Scientist: The target is a JAB-like toxin 1 domain-containing protein from Bacteroides: MHSMQAKEQKENRVKKSYGSTQDLETAATVFKFAADHTTVEWKLDVYDDNGTRTAVVATDRDPYGVDNGANAQNKLSVKGEKVIDIHSHLSGGTKGGAGNDFNLAKPQRKNAVYMKDNRVSTDKKGMIYEYTQNASRVNSIRVYDETDLFQYIKRK

The starting minibinder is: MPYIEEKEGTRYIYIQKSNGSIVVIKEENDEKEDSKFEITEIPKTKSEKNYSLEEIKKLYEEYLLKK

The two are predicted to dock like this:
């Protein structure tokens, strides 16, 4: 019993999950579902390769962080430049960018945090908090369902 | 919905989008350090109904056969 638990704790910290799709609404659906129903951080990155957009959804299975996406992009052979960088914070976390988010933020792309609102049992809503290298919350966007998240990430 | 099914070390998650189409997430589990999950979208059918798990699995099987 105890040796199995120790092995699981040790191995759990290294496991990552990732997937991709060129259907941005589907990517928004997967990301929102994952962020709303797990206790770990998720990432939604969108890459643009000459007008073709591919989304990457990934997790490090860590409640306090998620990979910057480069590993997932490489493993999935996703082409292009990142134009959107979103990750989730758990309820009670910072509403916007925090810590290393500012070092990783780029002015040429969207940088945001998604957080679900778990105080209202009848609403499945959440918030997107945009941030920059210098400001933790420059814009806040209400998300009622995955369609709102999709509208946020679709081009122009 | 959503439905979650685990079969022989593979996890399947079925999510119906607001537009009625169905997203299937397939993840091979437990044997690999990092796991890649596959994301499939099954187009919306004519009916705006809530599908049972059995109906969704049939739609998914039919989709896979056409690939």
């Amino acid at each position: 019993m105890h040796s199995m638990q120790a092995k699981e704790q040790k191995e759990n910290r290294v496991k990552k999950s990732y997937g991709s799709t060129q259907d941005l609404e589907t990517a928004a659906t997967v990301f929102k579902f994952a962020a709303d129903h797990t206790t770990v951080e998720w990432k939604l990155d969108v890459y643009d390769d000459n007008g073709t957009r591919t989304a990457v959804v990934a997790t490090d299975r860590d409640p306090y962080g998620v990979d910057n996406g480069a590993n997932a992009q490489n493993k999935l052979s996703v082409k292009g430049e990142k134009v959107i960088d979103i990750h989730s914070h758990l309820s009670g976390g910072t509403k916007g960018g925090a810590g290393n988010d500012f070092n990783l933020a780029k002015p040429q792309r969207k940088n945001a945090v998604y957080m679900k609102d778990n105080r209202v049992s009848t609403d499945k809503k959440g918030m997107i908090y945009e941030y920059t290298q210098n400001a933790s919350r420059v814009n806040s966007i209400r998300v009622y369902d995955e369609t709102d998240l999709f509208q946020y990430i679709k081009r122009k | 919905m959503p439905y979650i099914e685990e079969k022989e070390g593979t996890r399947y998650i079925y999510i119906q989008k607001s537009n009625g189409s169905i997203v299937v997430i397939k993840e091979e589990n437990d044997e690999k350090e990092d796991s890649k999950f596959e994301i499939t979208e099954i187009p919306k059918t004519k009916s705006e109904k809530n599908y049972s798990l059995e109906e969704i699995k049939k739609l998914y099987e039919e989709y896979l056969l056409k690939k």

Colleague: All structures and effects on binding here are computed estimates, untested by experiment.

Scientist: Where does the binder's D30S variant land relative to the starting design?

Colleague: On par, by prediction, so the start remains the current lead. Aspartate or serine, this loop residue only grazes the target's Lys15.

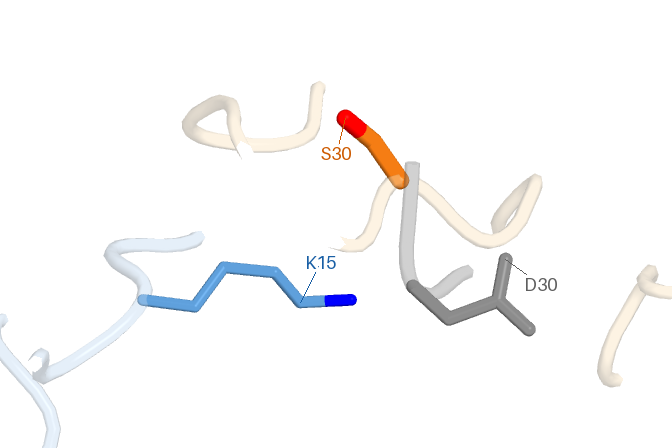
D30S near target Lys15, with the old side chain gray, the new one orange and target residues blue. In every panel, a dashed line is a polar contact in that particular model; only those that persist from model to model count as bonds in the text.

Scientist: Does the variant with F37W and E41L lose affinity?

Colleague: Yes, some predicted affinity is lost. In the binder's fourth strand, Phe37 sits against target Ser17, Tyr18, Gly19, Trp42 and Val57. The larger tryptophan reaches Val30 but leaves Gly19 and Val57. Leucine also gives up Glu41's hydrogen bond to target Thr26. Either mutation could be responsible.

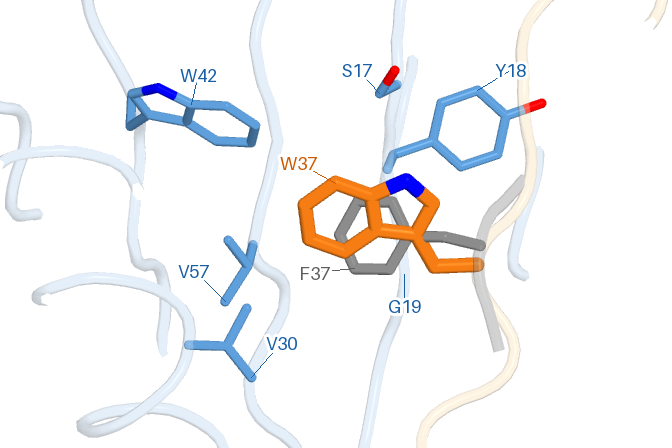
F37W among target Ser17, Tyr18, Gly19, Val30, Trp42 and Val57.

Scientist: Were the binder to carry V23T, how would it fare?

Colleague: Likely worse than the current lead. Val23, in the third strand, rests against target Thr26, while threonine only brushes it and its neighbors. Swapping a methyl for a hydroxyl probably weakens a nonpolar contact.

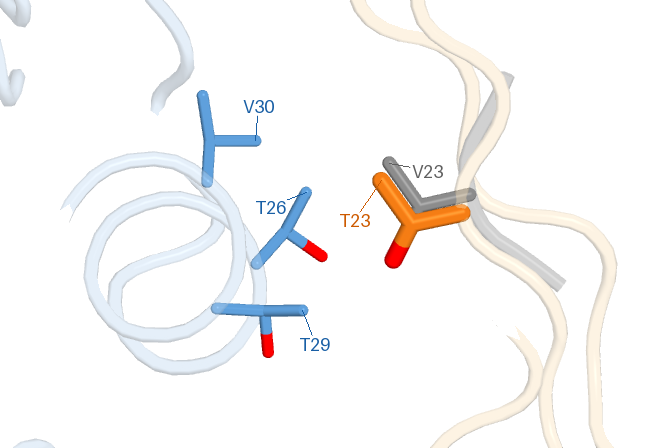
V23T beside target Thr26, Thr29 and Val30.

Scientist: Do P2L and D34T strengthen the binder's hold?

Colleague: No, predicted binding gets weaker. Leucine meets target Phe33 as the loop's proline does. Threonine still touches target Lys16 but loses Asp34's hydrogen bond to that backbone and its contact with Tyr18. That may be the cost, though neither mutation is isolated.

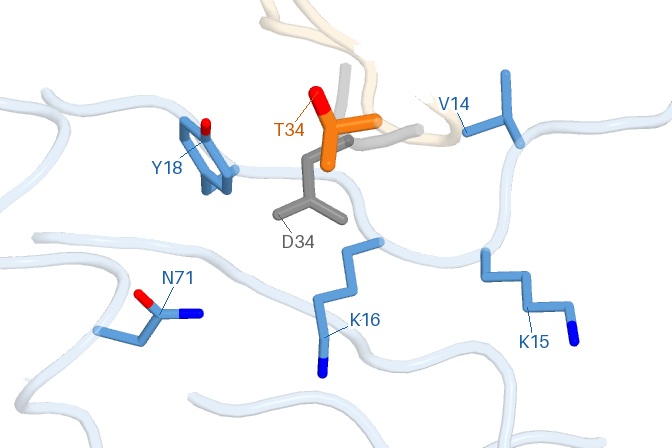
D34T near target Lys16, Tyr18 and Asn71.

Scientist: If the binder carried S35H, would binding get stronger?

Colleague: No, it is predicted to weaken. Both residues pair their backbone with target Lys16 and Tyr18, joining the binder's fourth strand to a target strand. Histidine trades serine's hydrogen bond to target Ser17 for one to Arg61. The site may prefer a small side chain.

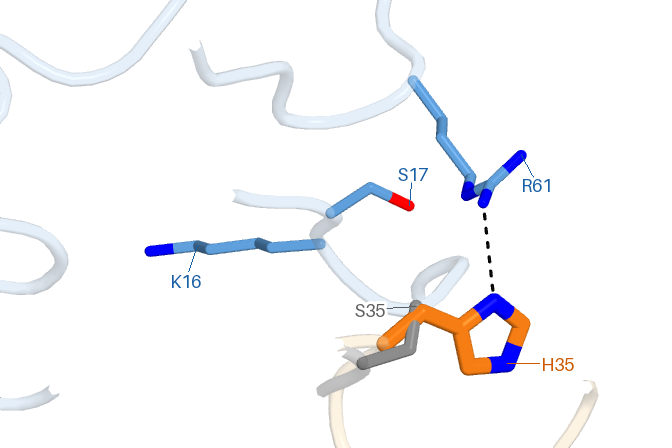
S35H with target Lys16, Ser17 and Arg61.

Scientist: Would P2A with K17R disrupt binding?

Colleague: No, modeled binding looks undisturbed, and the current lead stays. Alanine still reaches target Phe33. In the second strand, arginine loses Lys17's salt bridge to target Glu25 but hydrogen-bonds to that residue's backbone and to Thr29, perhaps compensating.

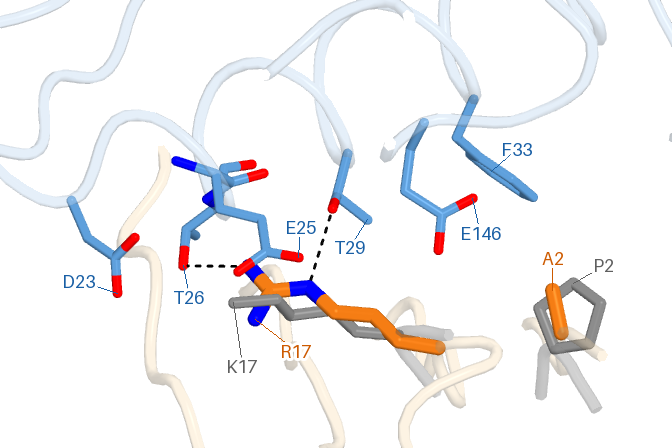
K17R and P2A with target Glu25, Thr26, Thr29 and Phe33.

Scientist: Where does N29L land?

Colleague: Above the current lead in the predictions, so it takes over. The loop's asparagine has no steady target contact, and leucine merely skims target Lys15. Elsewhere, binder Ile15 gains packing against target Thr29, but the contacts don't clearly explain the improvement.

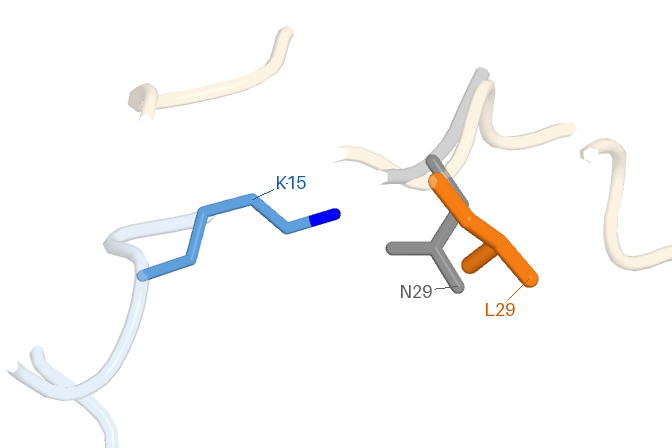
N29L near target Lys15.

Scientist: Does the E27I variant lose affinity?

Colleague: Yes, the predicted loss is large. Glu27, in the third strand, forms salt bridges with target Lys15 and Arg61 and a hydrogen bond with Ser17. Isoleucine makes no lasting contact. This positive patch appears to need its acidic partner.

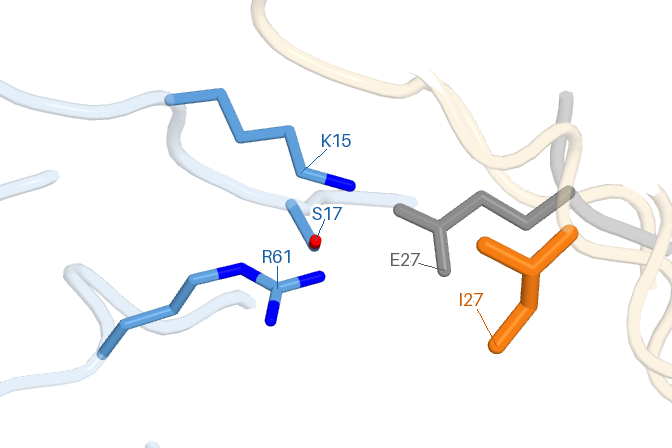
E27I facing target Lys15, Ser17 and Arg61.

Scientist: How would the binder fare with E31I and K36Y?

Colleague: Likely worse than the current lead. Loop position 31 is marginal to the interface either way. Tyrosine keeps Lys36's packing against target Tyr18 and Leu76 and adds Lys75, so the contacts leave the decline unexplained.

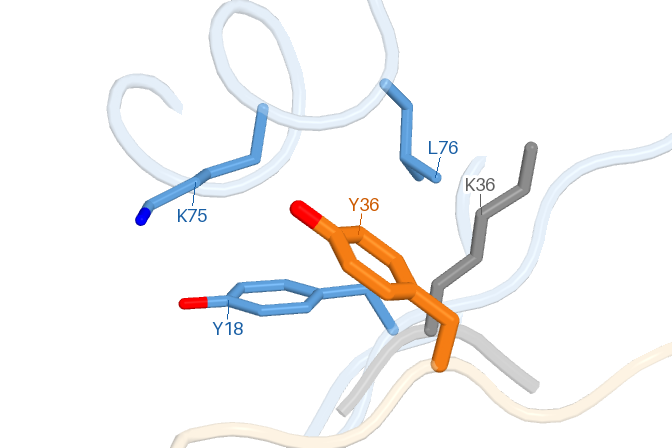
K36Y against target Tyr18, Lys75 and Leu76.

Scientist: Do K17R and V23T together strengthen the hold?

Colleague: No, predicted binding gets far weaker. Arginine hydrogen-bonds to target Thr29 but loses lysine's Glu25 salt bridge and Thr26 hydrogen bond, while threonine again loosens the packing on Thr26. V23T already hurts alone, and weakening neighboring contacts together may compound the damage.

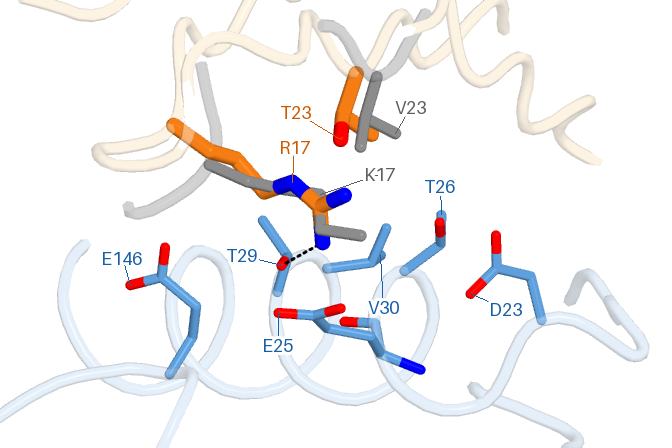
K17R and V23T near target Glu25, Thr26, Thr29 and Val30.

Scientist: With S35E, would binding get stronger?

Colleague: No, it is expected to weaken greatly, even though glutamate keeps serine's hydrogen bonds and adds salt bridges to target Lys15 and Arg61. Binder Glu27 already engages those residues, so another acid may crowd it. As with histidine, a larger side chain fares worse here.

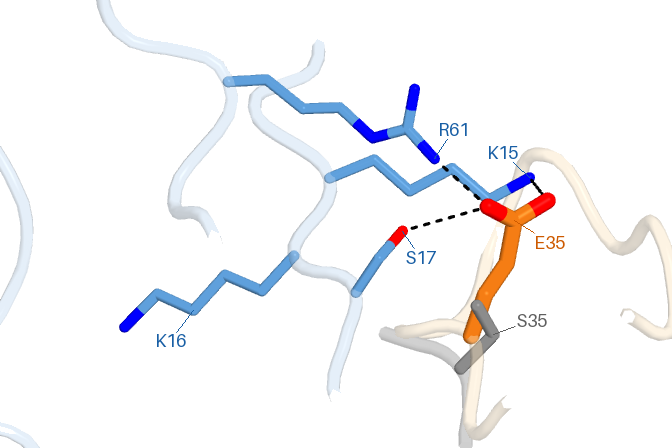
S35E with target Lys15, Lys16, Ser17 and Arg61.

Scientist: Would K17L with D34Y disrupt binding?

Colleague: Yes, severely: the prediction no longer settles on a reliable complex. Leucine cannot supply Lys17's polar bonds to target Glu25 and Thr26, and bulky tyrosine replaces the aspartate that bonds to target Lys16's backbone. Their effects can't be separated.

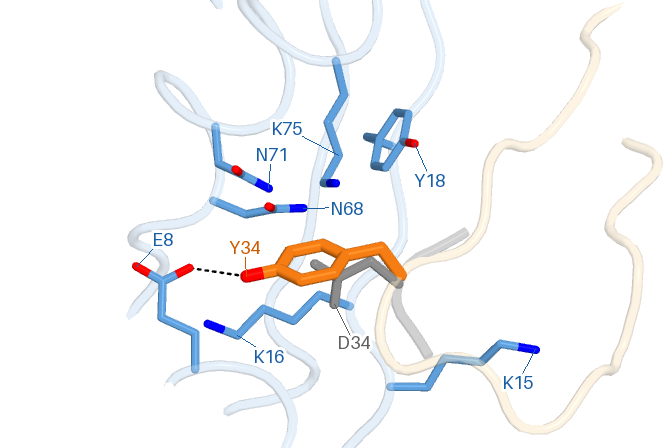
D34Y near target Lys16, Tyr18, Asn71 and Lys75.

Scientist: Where does the variant with P2A and I15D land?

Colleague: Far below the current lead, with no dependable predicted arrangement. Binder Pro2 and Ile15 both lie against target Phe33, and Ile15 also meets Thr29. Since P2A is tolerated alongside K17R, the likelier cause is putting a charge against that aromatic ring.

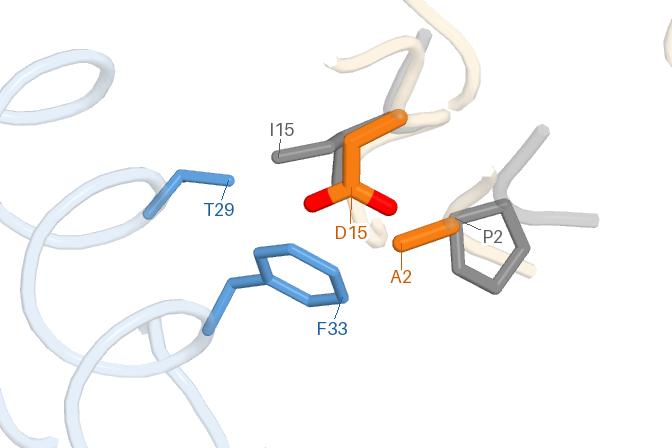
I15D and P2A with target Thr29 and Phe33.

Scientist: Does the variant with D34E and E38K lose affinity?

Colleague: No, it gains predicted affinity and becomes the current lead. The longer Glu34 gives up aspartate's bond to target Lys16's backbone, but hydrogen-bonds to Tyr18 and Asn71 and forms a salt bridge with Lys75. Binder Glu33 now pairs with the Lys16 backbone. Position 38 stays out of steady contact, which points to D34E, though the charge reversal could contribute.

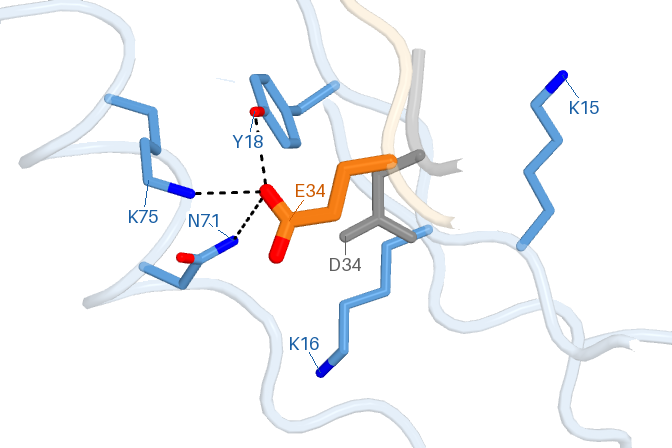
D34E among target Lys16, Tyr18, Asn71 and Lys75.

Scientist: Were the binder to carry I15W, how would it fare?

Colleague: Likely far worse. Tryptophan keeps this second-strand position's contacts with target Thr29 and Phe33 and adds Val30, but binder Lys17 loses its packing and salt bridge with target Glu25. The large ring may push its neighbors out of place.

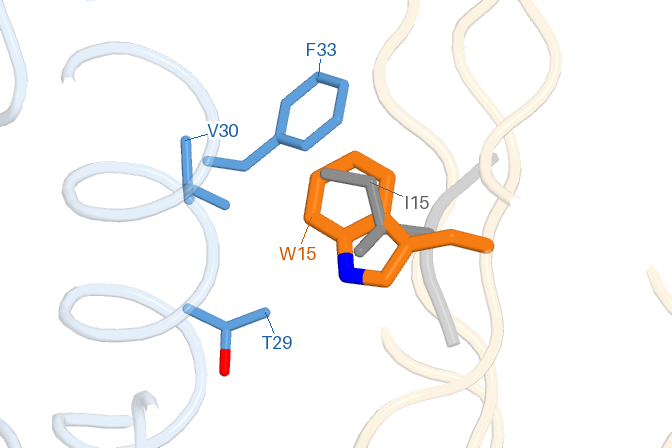
I15W against target Thr29, Val30 and Phe33.

Scientist: Do I25V and E41D strengthen the hold?

Colleague: No, predicted binding stays roughly where it was, and neither is kept. Valine still meets target Val30. Aspartate, like glutamate, hydrogen-bonds to target Thr26 and sits near the equally negative Asp23. Both side chains shorten without changing their chemistry.

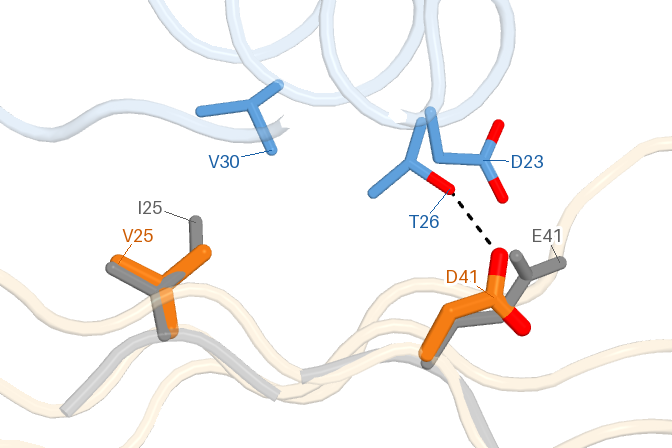
E41D and I25V with target Asp23, Thr26 and Val30.

Scientist: If the binder carried E41K, would binding get stronger?

Colleague: Yes, by prediction, and this becomes the current lead. Lysine gives up the hydrogen bond to target Thr26 but turns repulsion from Asp23 into a salt bridge, the probable source of the gain. Binder Lys17 also shifts, adding a salt bridge to target Glu146.

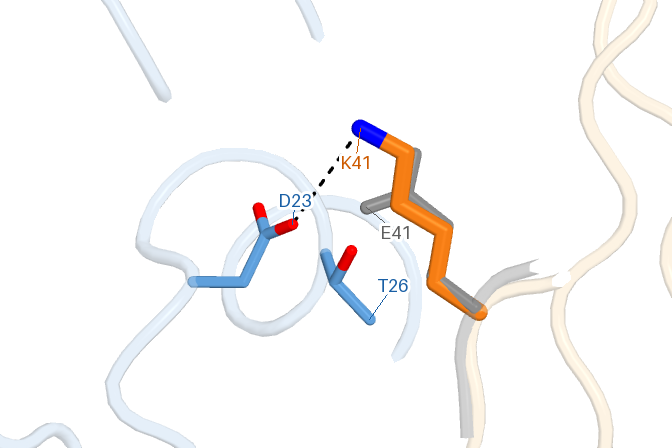
E41K beside target Asp23 and Thr26.

Scientist: Would F37D disrupt binding?

Colleague: Yes, heavily, and the modeled binder finds no convincing position. Aspartate probably cannot fill the space Phe37 occupies against target Tyr18, Trp42 and Val57, and burying a charge there would be costly.

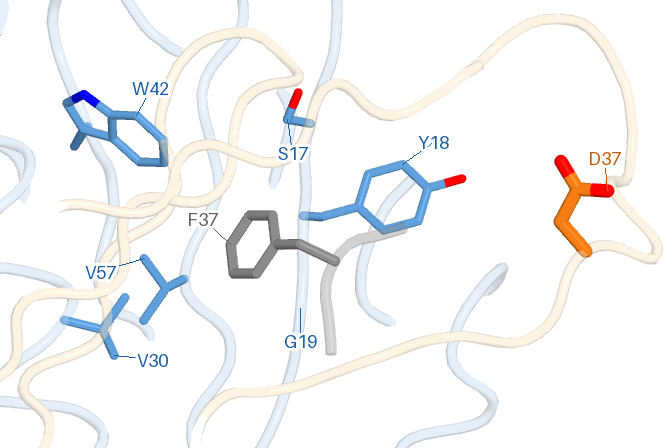
F37D laid onto the earlier design's pose, among target Tyr18, Gly19, Trp42 and Val57.

Scientist: Which design is best overall?

Colleague: The one carrying N29L, D34E, E38K and E41K, predicted to bind far better than the start, with a confidently modeled interface: MPYIEEKEGTRYIYIQKSNGSIVVIKEELDEKEESKFKITKIPKTKSEKNYSLEEIKKLYEEYLLKK

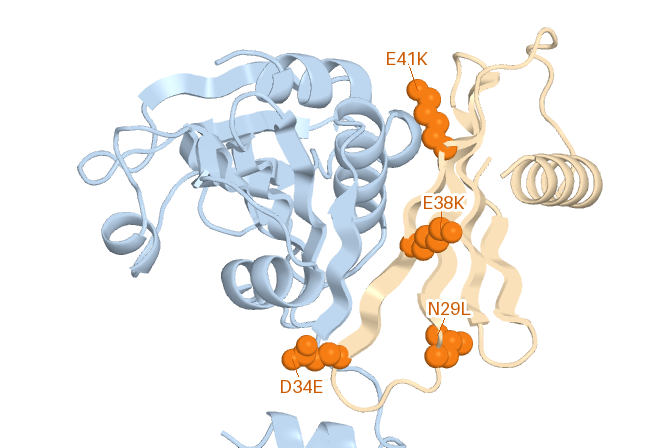
The final complex, with the target pale blue, the binder pale orange and side chains that differ from the start as orange spheres.

Scientist: What does this target want from a binder?

Colleague: The predictions favor a strand paired with the target's Lys15 to Tyr18 backbone, with a small serine at binder position 35 and phenylalanine at 37 against target Trp42 and Val57. They favor modest nonpolar side chains on the target's helix: binder Ile15 against Phe33, Val23 against Thr26, and isoleucine or valine at 25 against Val30.

Charges do best when matched: binder Glu27 with target Arg61, Lys41 with Asp23, Lys17 with Glu25 and Glu146, and probably Glu34 with Lys75. The predictions argue against polar or charged residues at binder positions 15, 23 and 37, larger ones at 15 and 35, and removing the acid at 27. Extra contacts alone do not guarantee a better design.